User: The target is bacterial malate dehydrogenase: MAKKKQKSVELKNQNITFSLENRDFEVIRFYPSKMTLDVMIFEDNIKQGIQEFPFAHLPRNIKKLVNPN

The starting nanobody, numbered sequentially rather than by an antibody scheme, is: QWQLVESGGGLVQAGGSLRLSCTASGFTVSSYVIGWYRQTAGNEREWVAFIDIDGDTYYADSVKGRFTISRDNAKNTVYLQMNSLKPEDTAVYYCATPVRRSSLSFRFEYYWGQGTPVTVSS

In silico complex, binder last:
């Protein structure tokens, strides 16, 4: 069975960033159907890679920026 | 062992209501984000609602105003009250919680229930 294409919202150019436990995060895109994001993780300003991140674990103010409705 | 067990699904006429339950064992529901998801044949699971540890609730646009998520800490249970049901709401409903795999990582693992089927007839 072929995977159904998931709708995504590209957010990299919105400069949405946040910090958790001494790491910095940049939001890259949002998948509303899964309520997950792709985020870039930085440690000491060094890119660690893109990782899936659940929307529910975003800081509250970041939730509003990603999904303002 | 962590377990999530859904119940309350069934067959209902369009316009009707159902209340789904998600009962946890092995952990306390108020300490975790708990979400409801649903899946139709041939499709990936789609998010429906979640309740976070602060008690804030979030809903997919397709269910806003019709579904209400709530938590009963004494029963260690999260509910999904589904009103004004439509045939498009027909799916298997799952509850789940994304949990960090370790304190050294922001990688998350989802713990899923077995699912409870809901059929809404026209």
């Amino acid at each position: 069975m072929a995977k159904k294409k998931q709708k995504s919202v590209e957010l990299k150019n919105q400069n949405i960033t946040f910090s958790l436990e001494n790491r910095d995060f940049e939001v890259i895109r949002f998948y509303p159907s899964k309520m997950t994001l792709d985020v870039m993780i930085f440690e000491d300003n060094i890119k660690q890679g893109i990782q899936e991140f659940p929307f529910a674990h975003l800081p509250r103010n970041i939730k509003k920026l990603v999904n303002p409705n | 062992q962590w377990q999530l067990v859904e119940s309350g699904g069934g067959l209902v006429q369009a316009g009707g209501s159902l209340r789904l339950s998600c009962t946890a064992s092995g952990f306390t529901v108020s300490s975790y984000v708990i979400g409801w998801y649903r899946q139709t044949a041939g499709n990936e699971r789609e998010w429906v609602a979640f309740i976070d540890i602060d008690g804030d609730t979030y809903y997919a646009d397709s269910v806003k105003g019709r579904f209400t998520i709530s938590r009963d800490n004494a029963k260690n249970t999260v509910y999904l009250q589904m009103n004004s049901l439509k045939p498009e709401d027909t799916a298997v409903y799952y509850c789940a919680t994304p949990v960090r795999r370790s304190s050294l990582s922001f990688r998350f693992e989802y713990y899923w229930g077995q699912g409870t089927p809901v059929t809404v007839s026209s």

Model: All structures and outcomes here are computed predictions, untested by experiment.

User: Relative to the starting sequence, would D52N+R100Y+F106G be expected to raise or lower binding?

Model: Lower it sharply, most likely. Originally, the binder's Asp52 and Arg100 form salt bridges with target Lys63 and Glu21, while its Phe106 nestles against target Leu20, Glu21, Arg23 and Phe25. The variant cannot be placed reliably, and no single mutation can be blamed.

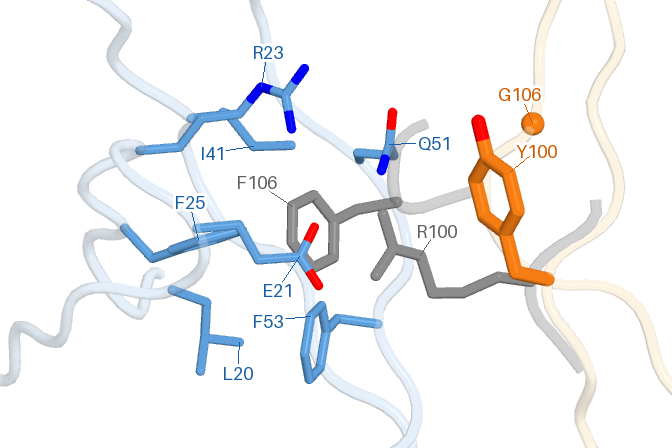
F106G and R100Y are overlaid on the earlier pose near target Glu21 and Phe25, with old side chains gray, new ones orange and target residues blue. Dashes in these pictures mark polar contacts in a single prediction; the text counts only contacts that most of the models share.

User: Is P98F+F106L+Y110V predicted to make this a weaker binder?

Model: Yes, a far weaker one in the prediction. These CDR3 mutations replace the Phe106 ring, Pro98, which rests on target Pro54, and Tyr110, which only grazes the target. No dependable pose emerges to separate their effects.

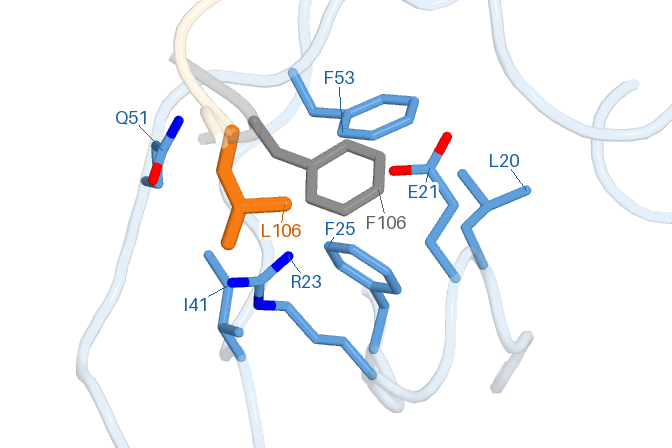
F106L is shown with target Leu20, Arg23 and Phe25.

User: What happens to modelled binding if we go with D56W+L104E+R107T?

Model: It is predicted to improve, and this becomes the parent sequence. In CDR2, Trp56 lies against target Arg60, replacing a salt bridge; aromatic rings often pair well with arginine. Binder Glu104 keeps the backbone hydrogen bond to target Arg23, while Thr107 only brushes target Gln51. Target Lys63 loses its salt bridge to binder Asp52 but meets binder Phe50. The credit belongs to the mutations jointly.

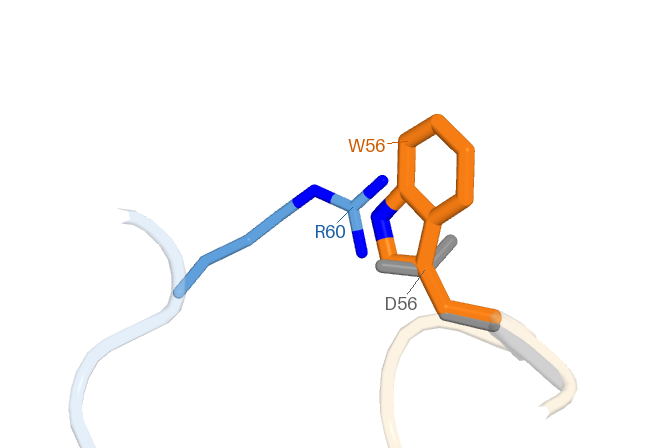
D56W is shown beside target Arg60.

User: Would the R100Y variant be predicted to bind weaker than the parent sequence, or stronger?

Model: Much weaker, most likely. The CDR3 salt bridge to target Glu21 disappears, and tyrosine merely skims target Phe25 and His57. Binder Phe106 also loses target Leu20, suggesting that the arginine helps seat the loop.

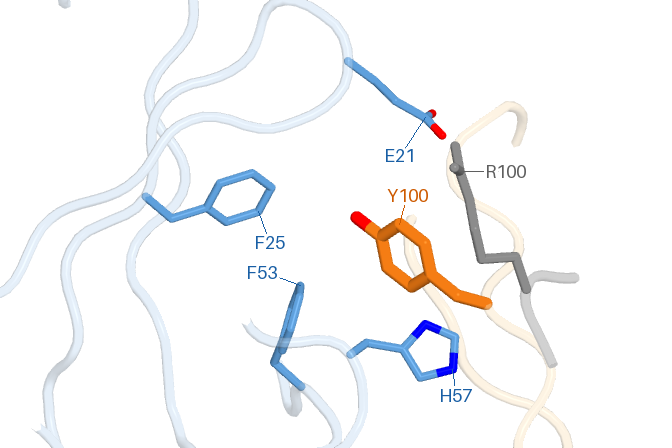
R100Y is shown with target Glu21, Phe25 and His57.

User: Would P98Y be expected to mature affinity?

Model: No, it greatly erodes predicted affinity. Tyrosine still meets target Pro54 and adds Thr36, but the backbone hydrogen bond to target His57 goes. Binder Tyr110 gains a hydrogen bond to the target's Lys34 backbone, while binder Phe50 leaves target Lys63. Proline's rigidity may hold CDR3 in a useful shape.

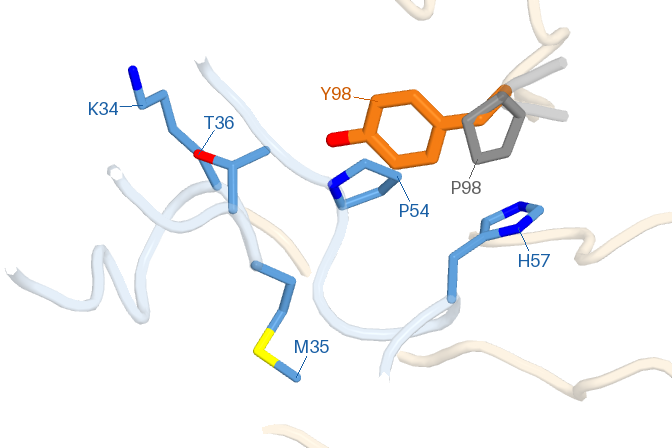
P98Y is shown with target Thr36, Pro54 and His57.

User: Would R100L be expected to raise or lower binding relative to the parent sequence?

Model: Lower it, most likely. Leucine cannot pair with target Glu21 and finds no lasting contact. A new backbone hydrogen bond from binder Ser105 to target Gln51 apparently cannot make up for the missing charge.

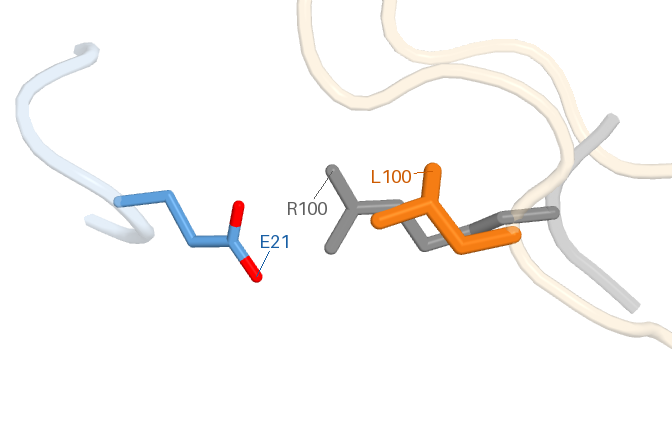
R100L is shown near target Glu21.

User: Can you tell me if F106W is expected to weaken the binder?

Model: It is predicted to be about equivalent, so the parent sequence stays. Tryptophan keeps the packing against target Leu20, Glu21, Arg23 and Phe25 and adds Phe53, but loses the backbone hydrogen bond to target Gln51. This patch seems to accept either large aromatic.

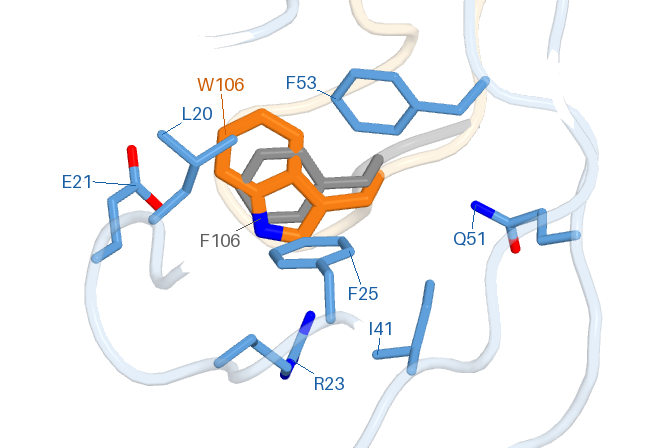
F106W is shown with target Leu20, Phe25 and Phe53.

User: What happens to predicted binding with F106G alone?

Model: Modelled binding gets much weaker. Glycine has no side chain to cover the target's patch around Leu20 and Phe25, leaving just a faint contact with Arg23. This round isolates Phe106, whose ring probably buries nonpolar surface; glycine may also loosen the loop.

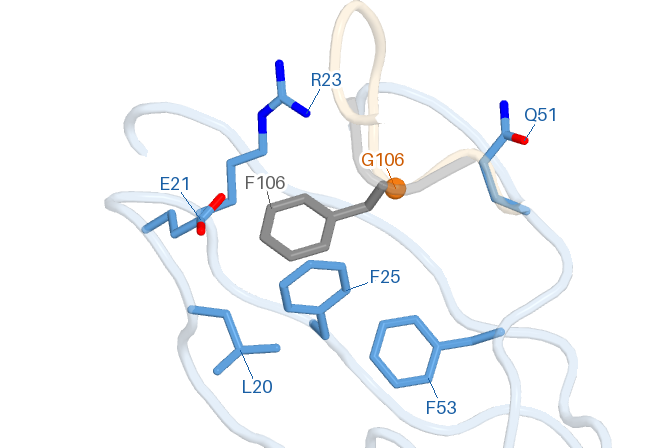
F106G is shown with target Leu20, Arg23 and Phe25.

User: Would the Y58M variant be expected to bind weaker than the parent sequence, or stronger?

Model: Probably neither; it is roughly equal and is not carried forward. In CDR2, Tyr58 leans on target Lys63, whereas methionine settles against target Met35 and Phe55. Binder Trp56 picks up the Lys63 contact. It looks like an even exchange of packing.

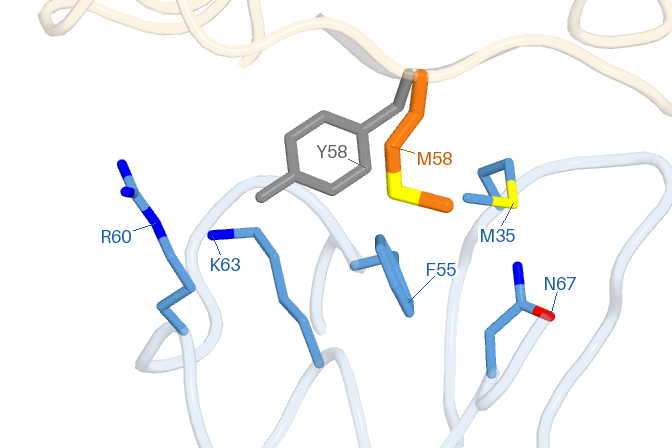
Y58M is shown with target Met35, Phe55 and Lys63.

User: Would R100F+E104L+F106G count as affinity-maturing in the predictions?

Model: No, predicted affinity falls steeply, with no trustworthy pose. Binder position 104 simply returns to its starting leucine, but the salt bridge to target Glu21 and the Phe106 ring both go, and each loss is already unfavorable separately.

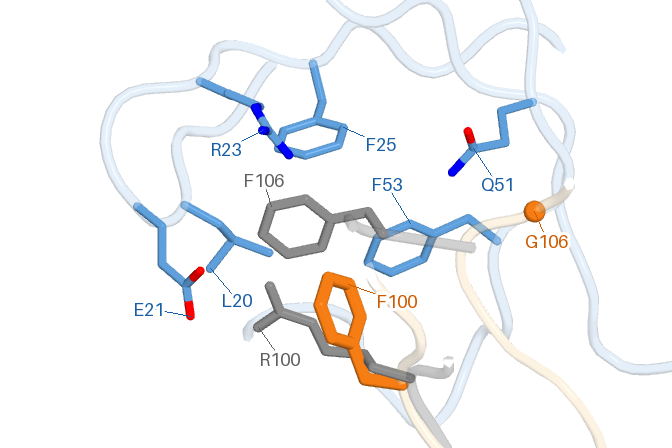
F106G and R100F are overlaid on the earlier pose near target Glu21, Arg23 and Phe25.

User: Is V33Y+F50W+F106H expected to raise or lower binding?

Model: Lower it greatly, most likely. Val33 in CDR1 and Phe50 in CDR2 both sit against target Ala56, where larger rings might crowd the fit. Histidine is also smaller and more polar than the binder's Phe106. Without a reliable pose, both explanations remain guesses.

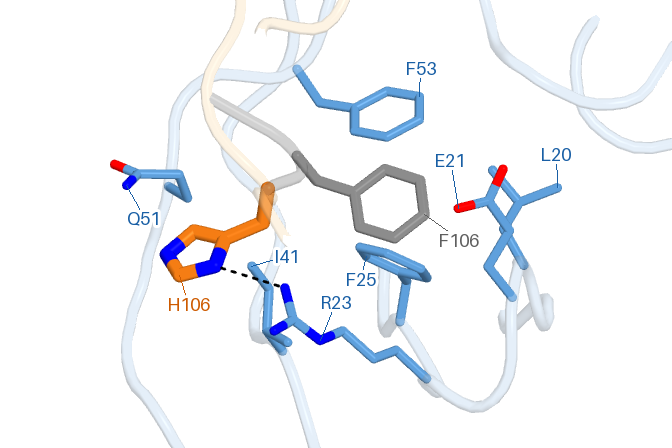
F106H is shown with target Leu20, Arg23 and Phe25.

User: I wonder whether Y58K is predicted to make this a weaker binder.

Model: Not weaker; stronger, in fact, by prediction, and it becomes the parent sequence. Lys58 gives up tyrosine's contact with target Lys63 to lie along target Met35, Phe55 and Asn67 and hydrogen bond to the backbone of Asn69. Methionine offers similar packing without a gain, so the added reach and charged tip may be what helps. Elsewhere, binder Thr107 gains a hydrogen bond to target Gln51, and binder Phe50 leaves target Lys63.

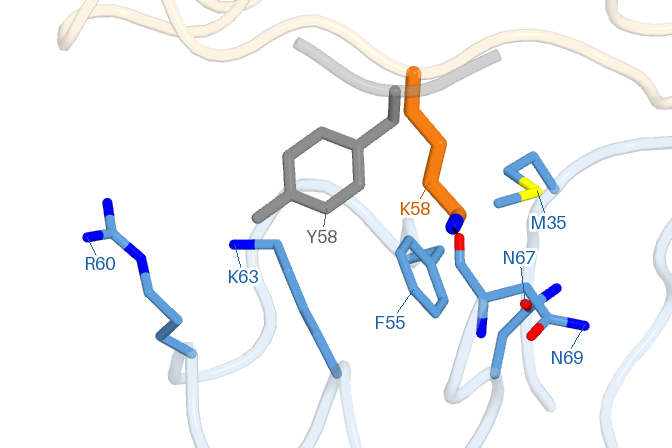
Y58K is shown with target Met35, Phe55, Asn67 and Asn69.

User: What happens if we go with W56Q+R100S+E104L?

Model: Predicted binding gets far weaker. Gln56 scarcely reaches target Arg60, Ser100 loses the salt bridge to target Glu21, and binder Lys58 slips off target Met35. Leu104 retains the backbone bond to target Arg23, so the other mutations are likelier causes.

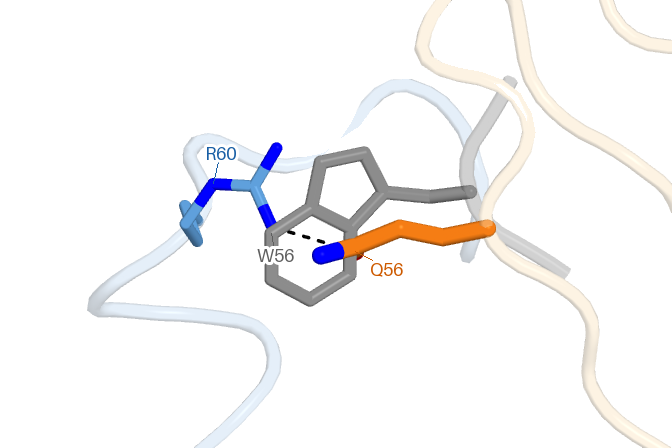
W56Q is shown beside target Arg60.

User: Would the F108R variant be predicted to bind weaker or stronger than the parent sequence?

Model: Far weaker, most likely. Phe108 in CDR3 fits against target Phe53, Pro54 and His57. That ring-lined surface probably suits a flexible, charged side chain poorly, though the variant has no credible pose to inspect.

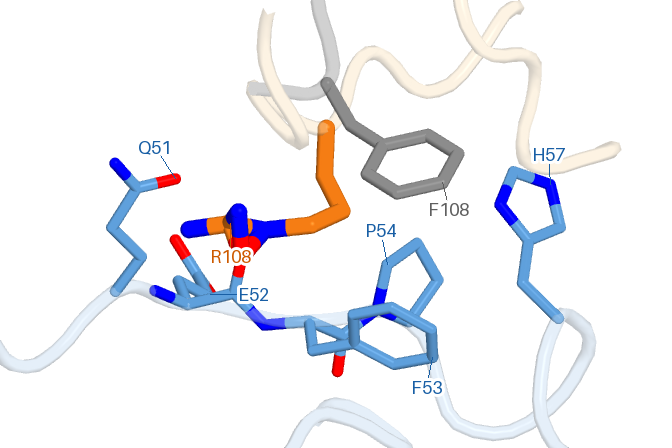
F108R is shown with target Phe53, Pro54 and His57.

User: Is F50V expected to be an affinity-maturing mutation?

Model: No, it erodes computed affinity severely. Phe50 covers target Phe55 and Ala56, while valine hardly reaches Ala56. Binder Pro98 also loses its backbone bond to target His57. Binder Val33 now meets His57 and binder Asp52 regains target Lys63, but valine, though hydrophobic, seems too short.

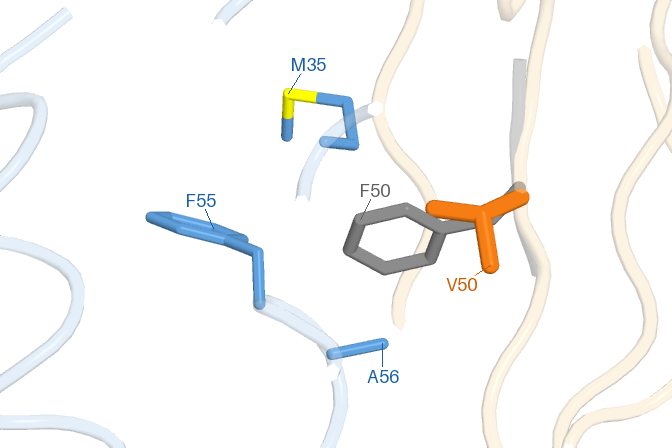
F50V is shown with target Met35, Phe55 and Ala56.

User: With Lys58 in the parent sequence, would F106G be expected to raise or lower binding?

Model: Lower it markedly, most likely. Glycine makes only glancing contact with target Arg23, Ile41 and Gln51, and binder Thr107 loses its hydrogen bond to Gln51. The improved CDR2 apparently cannot substitute for the ring.

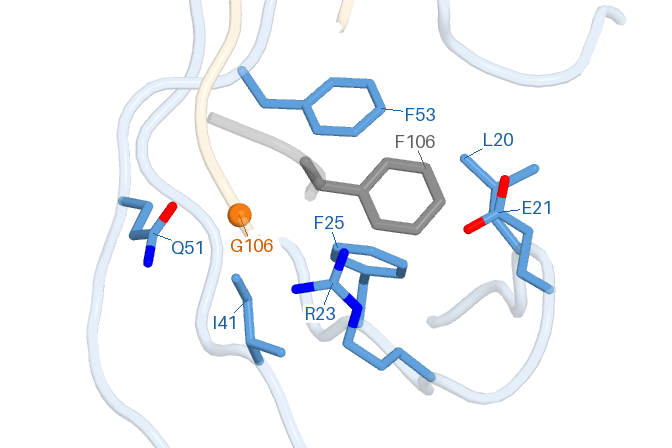
F106G is shown with target Arg23, Ile41 and Gln51.

User: Is F50Y+K58D+F106I expected to make a weaker binder?

Model: Yes, it is predicted to be much weaker. Tyr50 keeps target Ala56 but loses Phe55, and the short, acidic Asp58 holds none of lysine's contacts. Ile106 meets target Arg23, Phe25 and Ile41 but gives up Leu20, Glu21 and the Gln51 bond. Their individual costs cannot be separated.

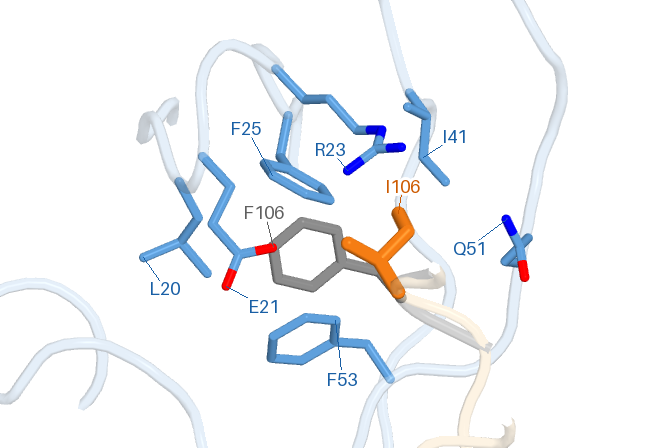
F106I is shown with target Arg23, Phe25 and Ile41.

User: Which design comes out best overall?

Model: The one carrying D56W+Y58K+L104E+R107T. It is predicted to bind far better than the start, with moderate confidence in its interface: QWQLVESGGGLVQAGGSLRLSCTASGFTVSSYVIGWYRQTAGNEREWVAFIDIDGWTKYADSVKGRFTISRDNAKNTVYLQMNSLKPEDTAVYYCATPVRRSSESFTFEYYWGQGTPVTVSS

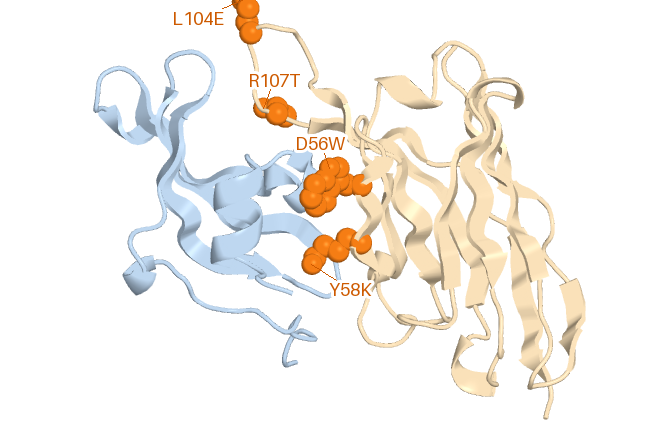
The final complex shows the target in pale blue, the binder in pale orange and the mutated side chains as orange spheres.

User: What does this target want from a binder?

Model: In CDR3, the predictions favor a large aromatic at 106, phenylalanine or tryptophan, against target Leu20, Glu21, Arg23 and Phe25. They also favor Arg100 for pairing with target Glu21, and Pro98 and Phe108 around target Pro54 and His57.

In CDR2, they favor Phe50 over target Phe55 and Ala56, and a long lysine at 58 that packs along its length and reaches the backbone of target Asn69. Trp56 against target Arg60 is supported only together with binder Glu104 and Thr107.

They argue against shrinking binder positions 50 or 106, neutralizing 100, putting a bulky ring at 98 or placing arginine at 108. Extra contacts seem to offer little when they cost one of these anchors.